Q: The target is a gamma-glutamylcyclotransferase AIG2-like domain-containing protein from an Acidimicrobiaceae bacterium: MEALAVYGTLAPGEKNHWVLSRIGGEWCTGTVRGYTFEITWGAAEGYEGFVADESGGLVQVAVLRSSQLANRWREIDDFEGAGYERRSVDVTLGSGAVVAAQIYVALTDS

The starting antibody Fv, numbered sequentially along each chain, is: VH: QVQLVQSGAEVKKPGSSVKVSCKASGGSLSSYYTSWVRQAPGQGLEWMGGIALSFDATNYAQKFQGRVTITADESSAYMELSSLRSEDTAVYYCATVKINNKHYYFDYWGQGTLVTVSS VL: DIQMTQSPSTLSASVGDRVTITCRASQNINIHLAWYQQKPGKAPNLLIYKAKNLYTGVPSRFSGSGSGTEFTLTISSLQPDDLATYYCQQDHEDITFGQGTKVEVK

Computed backbone of the complex, before any changes:
Amino acid sequence: MEALAVYGTLAPGEKNHWVLSRIGGEWCTGTVRGYTFEITWGAAEGYEGFVADESGGLVQVAVLRSSQLANRWREIDDFEGAGYERRSVDVTLGSGAVVAAQIYVALTDS
Amino acid sequence: QVQLVQSGAEVKKPGSSVKVSCKASGGSLSSYYTSWVRQAPGQGLEWMGGIALSFDATNYAQKFQGRVTITADESSAYMELSSLRSEDTAVYYCATVKINNKHYYFDYWGQGTLVTVSS
Amino acid sequence: DIQMTQSPSTLSASVGDRVTITCRASQNINIHLAWYQQKPGKAPNLLIYKAKNLYTGVPSRFSGSGSGTEFTLTISSLQPDDLATYYCQQDHEDITFGQGTKVEVK
Repeated sequence: MEALAVYGTLAPGEKNHWVLSRIGGEWCTGTVRGYTFEITWGAAEGYEGFVADESGGLVQVAVLRSSQLANRWREIDDFEGAGYERRSVDVTLGSGAVVAAQIYVALTDS
Repeated sequence: QVQLVQSGAEVKKPGSSVKVSCKASGGSLSSYYTSWVRQAPGQGLEWMGGIALSFDATNYAQKFQGRVTITADESSAYMELSSLRSEDTAVYYCATVKINNKHYYFDYWGQGTLVTVSS
Repeated sequence: DIQMTQSPSTLSASVGDRVTITCRASQNINIHLAWYQQKPGKAPNLLIYKAKNLYTGVPSRFSGSGSGTEFTLTISSLQPDDLATYYCQQDHEDITFGQGTKVEVK
């Protein structure tokens, strides 16, 4: 079972969610420690980035839990593109449970 | 670099359907978002929808939901428009962009297919 | 739906003139805007992506600027090959095009 946490356009109800809609699994919500910011340079200009920070605030995320993700990471990485890298983070779910998930963090400098 | 060649012009009656094809060469459509854009005579450009083949996912402009179906395989994309009306007379273009960082700007276009709907 | 409004609809200019075309979005689209050139009987050609980035092979006399709701395409010195209709296109939410600006010679 793999998990993807999203804070931007891939989330349910957001402009690019349609690319994930065929991946079978369960969506829930949670939080991660860190912050978001608007990216103003590079390939990801015009989109939000995330920086993980254990001492940061709480960022709301949508979480997809799916065994199908194992075969889809390359396509999702390609869609996210340059300016992001995929990292593991701990997500606190609404239940209080903590799960490991992949999240796309912004490359904050060249 | 991908090159896009579309099927030939069509003349259709109101109420019928048309299916326009778009053949890619020089690359596979699995790396592209493929979109359909039409242009009525003397008018501007109108996006209809598109397909990201690698995700087996489509999105459609609200105006065309229920009348348009977009499909593709690695070599070709297709757009089918049903319940044709005279207002659907237009040149239909396929256009692609490589899937790259969620941007939808189209750098490769087919030559266009004229569809004429007349009674 | 995000509406894109171009100004002017038609523009007459001489070879060598500086040409400016504007595009206004009905809501904030950040930098999610492209510009296309279309000549009669031909498919559109991409000029500018992400508001200000010149597409490969496009002459440097073309430039784009703006963010949010107001955008500009500039041709610094109009050439005969630039006589065409120009369209802006947003990709912030779905895809919509402006109505076009026809550039003509006077």

A: All structures and binding changes here are computed predictions, not laboratory measurements.

Q: The first candidate combines heavy serine 54 to alanine, heavy tyrosine 104 to phenylalanine and light asparagine 30 to glutamate. The original residues hydrogen-bond to target Arg72, Asn16 and Glu38 respectively, and the tyrosine also lies against target Trp18. What happens?

A: Predicted binding is greatly reduced, and no reliable complex emerges. Losing the tyrosine hydroxyl or placing a negative charge beside target Glu38 could be responsible, but the effects cannot be separated.

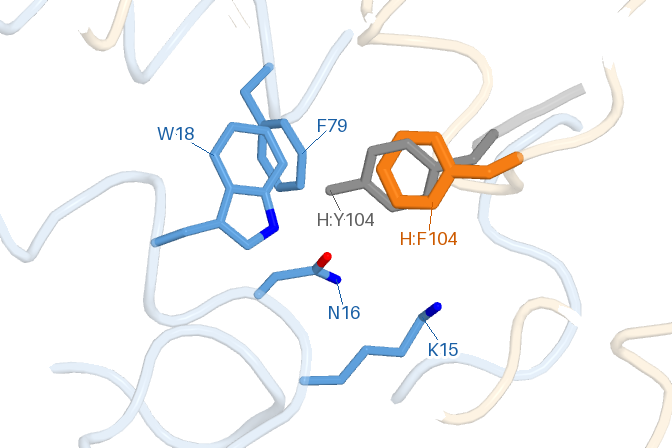
Heavy tyrosine 104 to phenylalanine near target Asn16 and Trp18, with the old side chain gray, the new one orange and target residues blue. Each close-up shows one of several predicted models, with close polar atoms joined by dashes; the discussion ignores those that don't recur across predictions.

Q: What about light asparagine 30 to tyrosine alone, at that hydrogen bond to target Glu38?

A: It is expected to reduce affinity. The ring rests against Glu38 without the hydrogen bond, suggesting that this carboxylate prefers a compact donor.

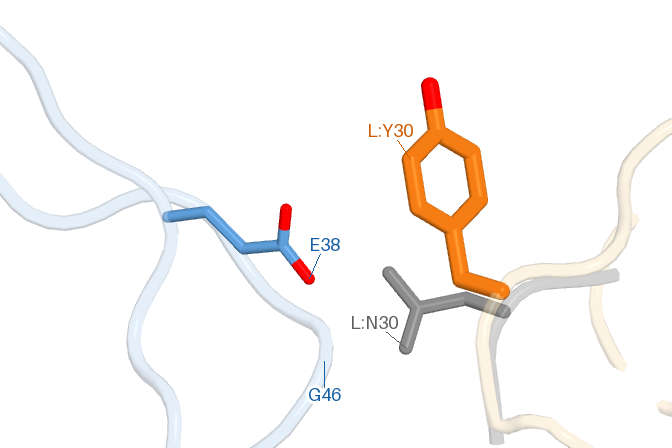
Light asparagine 30 to tyrosine, with target Glu38 and Gly46.

Q: In CDR-H3, heavy Asn101 only grazes target Ala43 and Phe79. How does asparagine 101 to isoleucine fare?

A: It is predicted to bind worse. Isoleucine finds no lasting partner, so it may simply leave a greasy group exposed. Elsewhere, heavy Ser54 loses its backbone hydrogen bond to target Arg72.

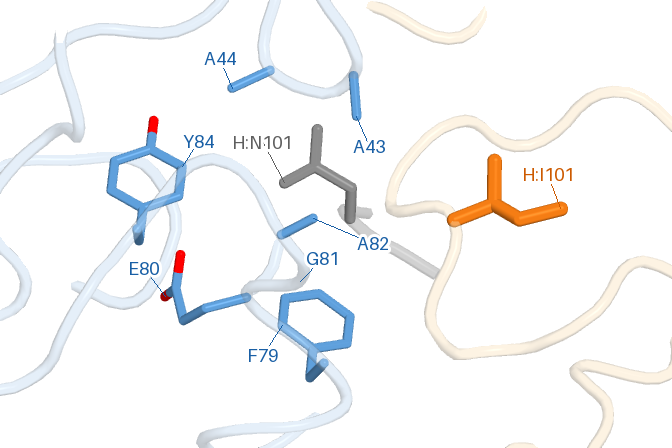
Heavy asparagine 101 to isoleucine, with target Ala43, Phe79 and Glu80.

Q: Next come heavy phenylalanine 55 to valine, heavy histidine 103 to tyrosine and light histidine 32 to isoleucine. The phenylalanine nestles against target Val19, Glu75, Ile76 and Phe79. Both histidines touch target Tyr47, and they hydrogen-bond to the target backbone at Ala43 and Gly46 respectively.

A: The combination is expected to hurt. Valine no longer reaches Ile76 or Phe79, both histidine hydrogen bonds vanish, and heavy Tyr104 loses its hold on target Asn16 and Trp18. Any of these losses could outweigh the new contacts, such as heavy Tyr103 against target Lys15.

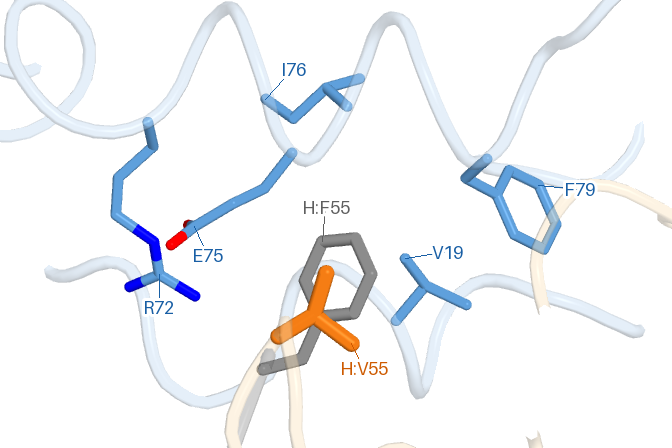
Heavy phenylalanine 55 to valine, with target Val19, Glu75, Ile76 and Phe79.

Q: In CDR-H2, heavy Asp56 forms a salt bridge with target Arg22, and heavy Ala57 touches target Trp18. What of aspartate 56 to alanine with alanine 57 to valine?

A: The pair is predicted to be strongly deleterious, leaving no dependable binding arrangement. Alanine cannot pair with the arginine's charge, and valine may crowd the tryptophan.

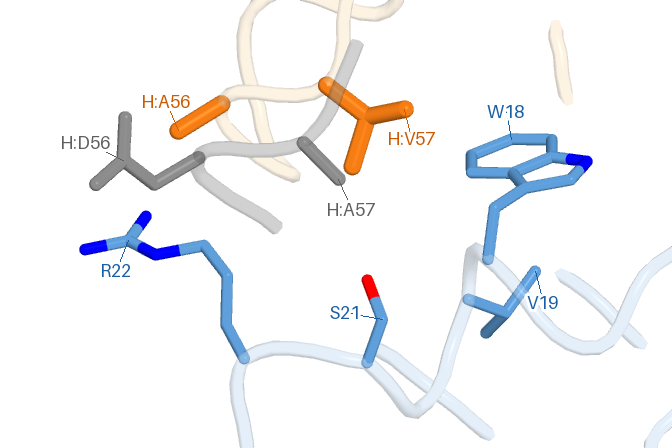
Heavy aspartate 56 to alanine and alanine 57 to valine, with target Trp18 and Arg22.

Q: Light Lys52, in CDR-L2, barely reaches target Glu45. What does lysine 52 to tyrosine do?

A: Predicted binding is reduced. Tyrosine lies against Glu45 and hydrogen-bonds to it, but heavy His103 loses target Ala43 and Tyr47. Disturbing that neighbor, or removing a positive charge near a glutamate, may cost more than the new bond returns.

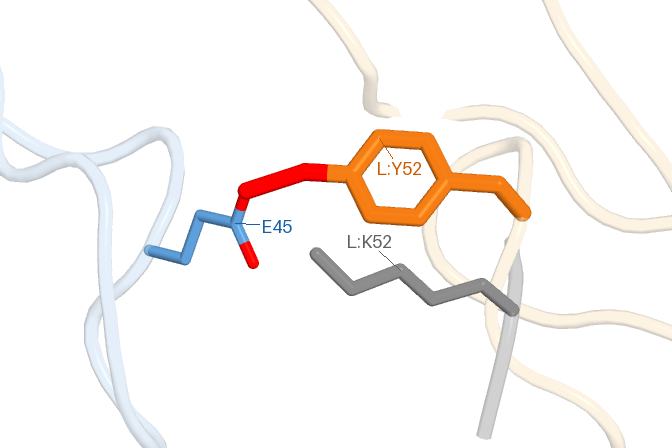
Light lysine 52 to tyrosine, with target Glu45.

Q: Suppose heavy phenylalanine 55 to tyrosine, in the patch around target Val19, Ile76 and Phe79, accompanies light isoleucine 31 to glutamate, where isoleucine rests on target Glu45 and Gly46?

A: That candidate is predicted to bind far worse, and its placement is uncertain. Plausibly the hydroxyl suits the oily patch poorly, or the two glutamates repel.

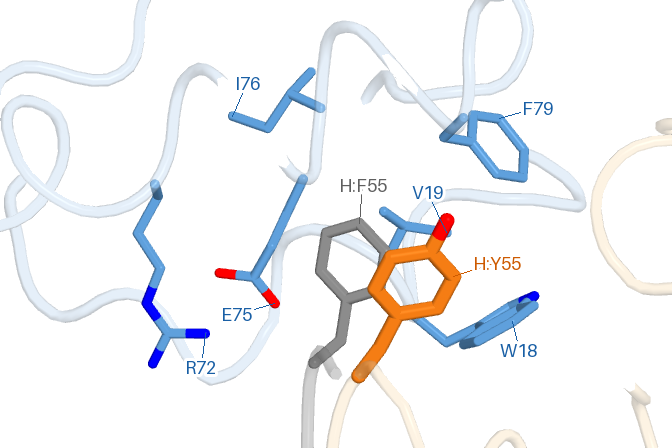
Heavy phenylalanine 55 to tyrosine, with target Val19, Ile76 and Phe79.

Q: And heavy phenylalanine 55 to tryptophan by itself, in the same patch?

A: It is expected to reduce affinity sharply, again without a trustworthy complex. Here one substitution accounts for the result, suggesting a snug site that fits phenylalanine but not a larger double ring.

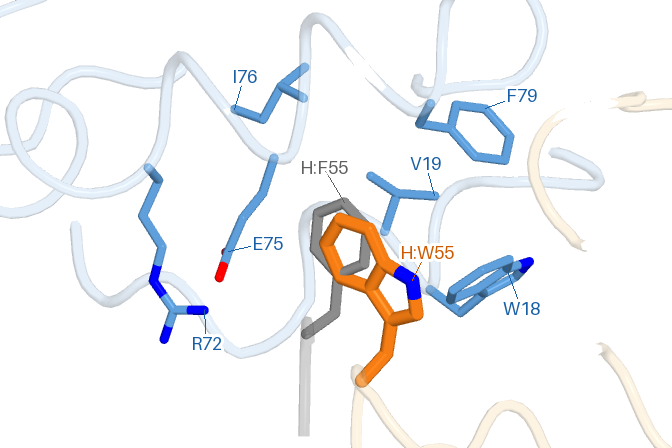
Heavy phenylalanine 55 to tryptophan, with target Val19, Glu75, Ile76 and Phe79.

Q: Now take heavy serine 54 to leucine with light lysine 52 to arginine. The serine's backbone hydrogen-bonds to target Arg72, while the lysine just brushes target Glu45.

A: Predicted binding is improved, and this candidate becomes the reference. Leucine trades the hydrogen bond for packing against target Glu75, and arginine forms a salt bridge with Glu45, probably through its longer reach. Light Asp91 also gains a salt bridge with target Lys15. Neither substitution can claim the gain alone.

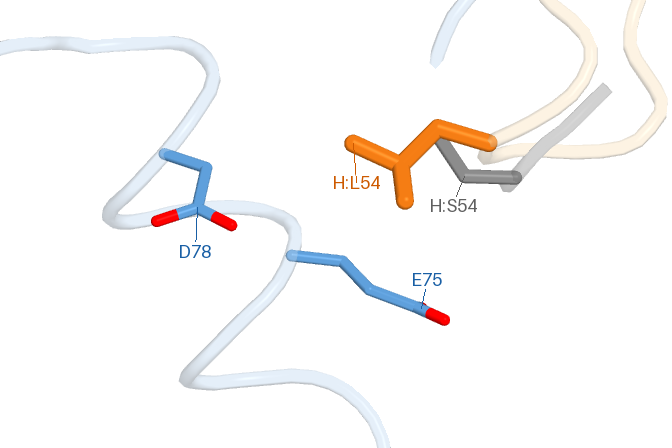
Heavy serine 54 to leucine, with target Glu75 and Asp78.

Q: Heavy Ala52 sits against target Trp18. What follows from alanine 52 to methionine?

A: It is expected to enhance affinity and is carried forward in the reference. Methionine keeps Trp18 and extends to target Val19 and Phe79, although heavy Ile99 eases away from Phe79. The flexible, nonpolar chain seems to fill space that alanine leaves empty.

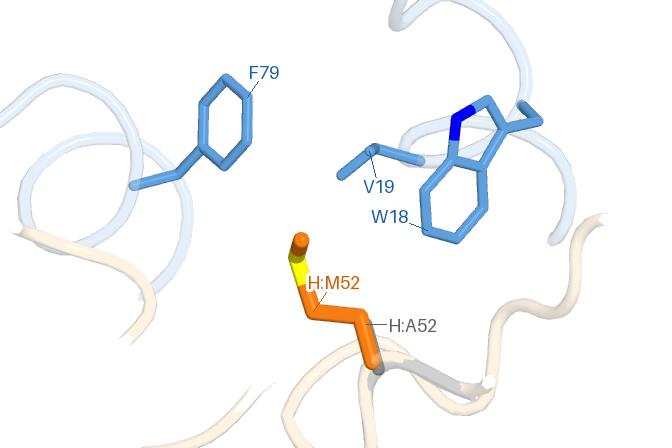
Heavy alanine 52 to methionine, with target Trp18, Val19 and Phe79.

Q: Heavy Ala57 now touches target Trp18 and Val19, and light Ile31 still covers target Glu45 and Gly46. How about alanine 57 to glutamine with isoleucine 31 to methionine?

A: They are expected to hurt considerably. Glutamine gains hydrogen bonds to target Ser21 and Arg22 but gives up Val19, methionine makes no stable contact, and heavy His103 loses its bonds to the target backbone. The added polar contacts apparently cannot make up for the looser grip around Glu45.

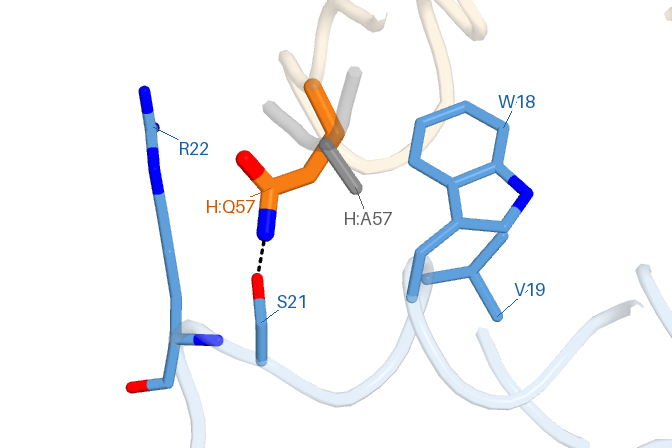
Heavy alanine 57 to glutamine, with target Trp18, Val19, Ser21 and Arg22.

Q: Consider heavy leucine 54 to isoleucine and heavy asparagine 101 to aspartate. The leucine leans on target Glu75, and the asparagine skims target Ala43.

A: This candidate is predicted to bind worse. Isoleucine keeps Glu75 and adds a backbone hydrogen bond to target Arg72, while aspartate stays marginal. Heavy Lys102 slips off Ala43, but the contacts offer little explanation.

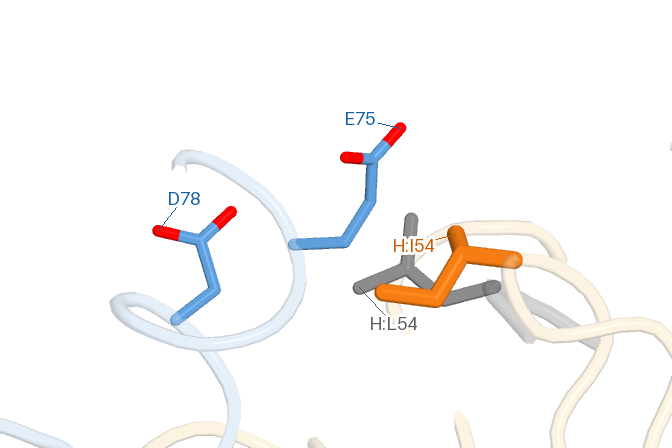
Heavy leucine 54 to isoleucine, with target Glu75 and Asp78.

Q: What about heavy phenylalanine 55 to histidine, heavy asparagine 59 to tyrosine and light histidine 32 to phenylalanine? The original residues respectively fill the target's Val19, Ile76 and Phe79 patch, touch its Trp18, and hydrogen-bond to its Gly46 backbone.

A: Predicted binding is much reduced. Heavy His55 leaves the patch for Trp18, which heavy Tyr59 hardly reaches, and heavy Met52 loses Val19 and Phe79. Light Phe32 packs but cannot supply the hydrogen bond. The hydrophobic center appears to come apart, though no single cause is isolated.

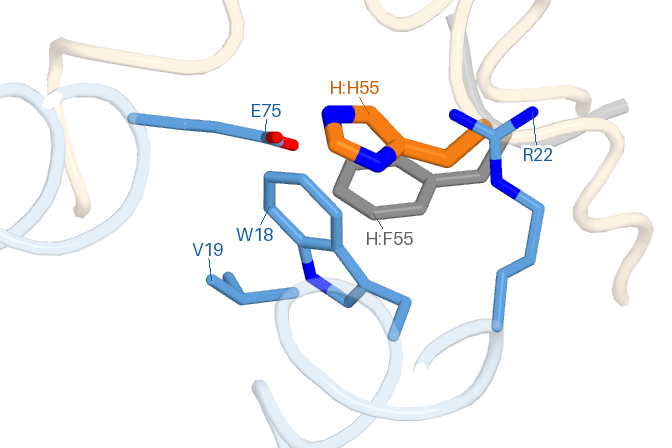
Heavy phenylalanine 55 to histidine, with the old binder laid onto the new pose, near target Trp18, Val19 and Glu75.

Q: Another candidate has heavy asparagine 59 to glutamine, light isoleucine 31 to leucine and light arginine 52 to lysine. The asparagine contacts target Trp18, the isoleucine covers target Glu45 and Gly46, and the arginine pairs with Glu45.

A: Though chemically conservative, the set is predicted to be highly deleterious. Glutamine keeps Trp18, but leucine scarcely meets Glu45 and lysine loses the salt bridge. Light Asn30 and His32 also lose their hydrogen bonds, suggesting that the light chain's grip depends on exact shape and reach.

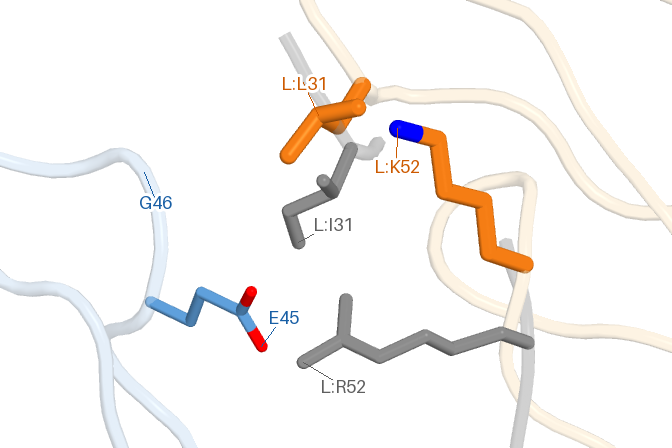
Light isoleucine 31 to leucine and arginine 52 to lysine, with target Glu45 and Gly46.

Q: What of heavy valine 97 to threonine, heavy isoleucine 99 to valine and light glutamate 93 to tryptophan? Of the originals, only the isoleucine makes even slight sustained contact, with target Phe79.

A: Together they are expected to help, and all three enter the reference. Tryptophan, in CDR-L3, spreads over target Gly13, Glu14 and Lys15, valine settles against Phe79, and threonine stays clear of the target. Covering that loop with a broad ring is a plausible reason, but the credit belongs to the group.

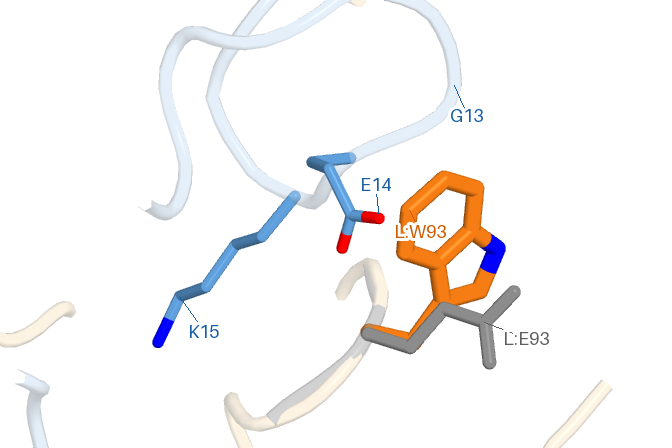
Light glutamate 93 to tryptophan, with target Gly13, Glu14 and Lys15.

Q: Take heavy phenylalanine 55 to leucine, aspartate 56 to proline and tyrosine 104 to asparagine. In order, the old residues occupy the target's hydrophobic patch, pair with its Arg22, and contact its Lys15 and Asn16.

A: This is expected to reduce affinity greatly. Leucine keeps target Glu75 and gains a backbone bond to target Arg72, but misses Val19, Ile76 and Phe79. Proline forfeits the salt bridge, and asparagine finds no partner. Weakening three anchors at once is the likely cause.

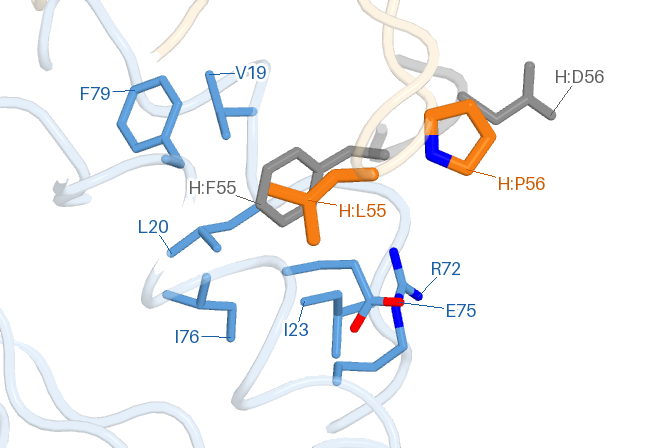
Heavy phenylalanine 55 to leucine and aspartate 56 to proline, with target Val19, Arg72, Ile76 and Phe79.

Q: Which design is best overall?

A: The reference carrying heavy Met52, Leu54, Thr97 and Val99 with light Arg52 and Trp93. It is predicted to bind far better than the start, with a confidently modelled interface: VH: QVQLVQSGAEVKKPGSSVKVSCKASGGSLSSYYTSWVRQAPGQGLEWMGGIMLLFDATNYAQKFQGRVTITADESSAYMELSSLRSEDTAVYYCATTKVNNKHYYFDYWGQGTLVTVSS VL: DIQMTQSPSTLSASVGDRVTITCRASQNINIHLAWYQQKPGKAPNLLIYKARNLYTGVPSRFSGSGSGTEFTLTISSLQPDDLATYYCQQDHWDITFGQGTKVEVK

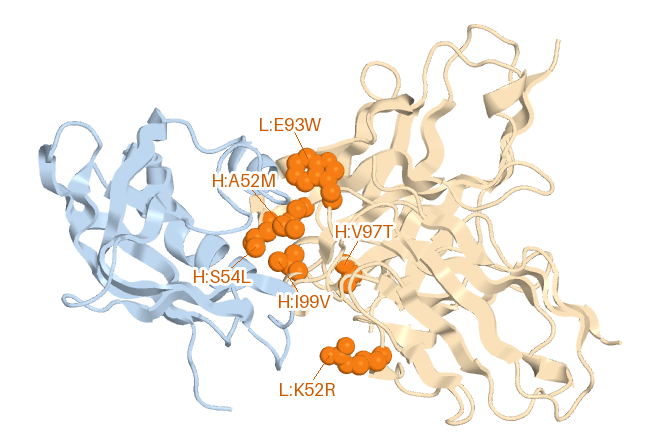
The final complex, with the target pale blue, the binder pale orange and side chains differing from the start as orange spheres.

Q: What does this target want from a binder?

A: The predictions favor fitted nonpolar side chains against target Trp18, Val19, Ile76 and Phe79. The clearest cases are phenylalanine at heavy 55 and methionine at heavy 52, with heavy Tyr33, Ala57, Asn59 and Val99 packing nearby.

Around that center they favor complementary charges: heavy Asp56 with target Arg22, heavy Lys102 with target Glu80, light Arg52 with target Glu45, and light Asp91 with target Lys15. Hydrogen bonds come from heavy His103 and light His32 to the target backbone, heavy Tyr104 to target Asn16, and light Asn30 to target Glu38. Light Ile31, light Trp93 and heavy Leu54 extend the packing, although their support comes only from combined substitutions.

The predictions argue against replacing heavy Phe55 or light Asn30, putting isoleucine at heavy 101 or tyrosine at light 52 and, less certainly, enlarging heavy Ala57 or adding negative charge near target Glu38 and Glu45.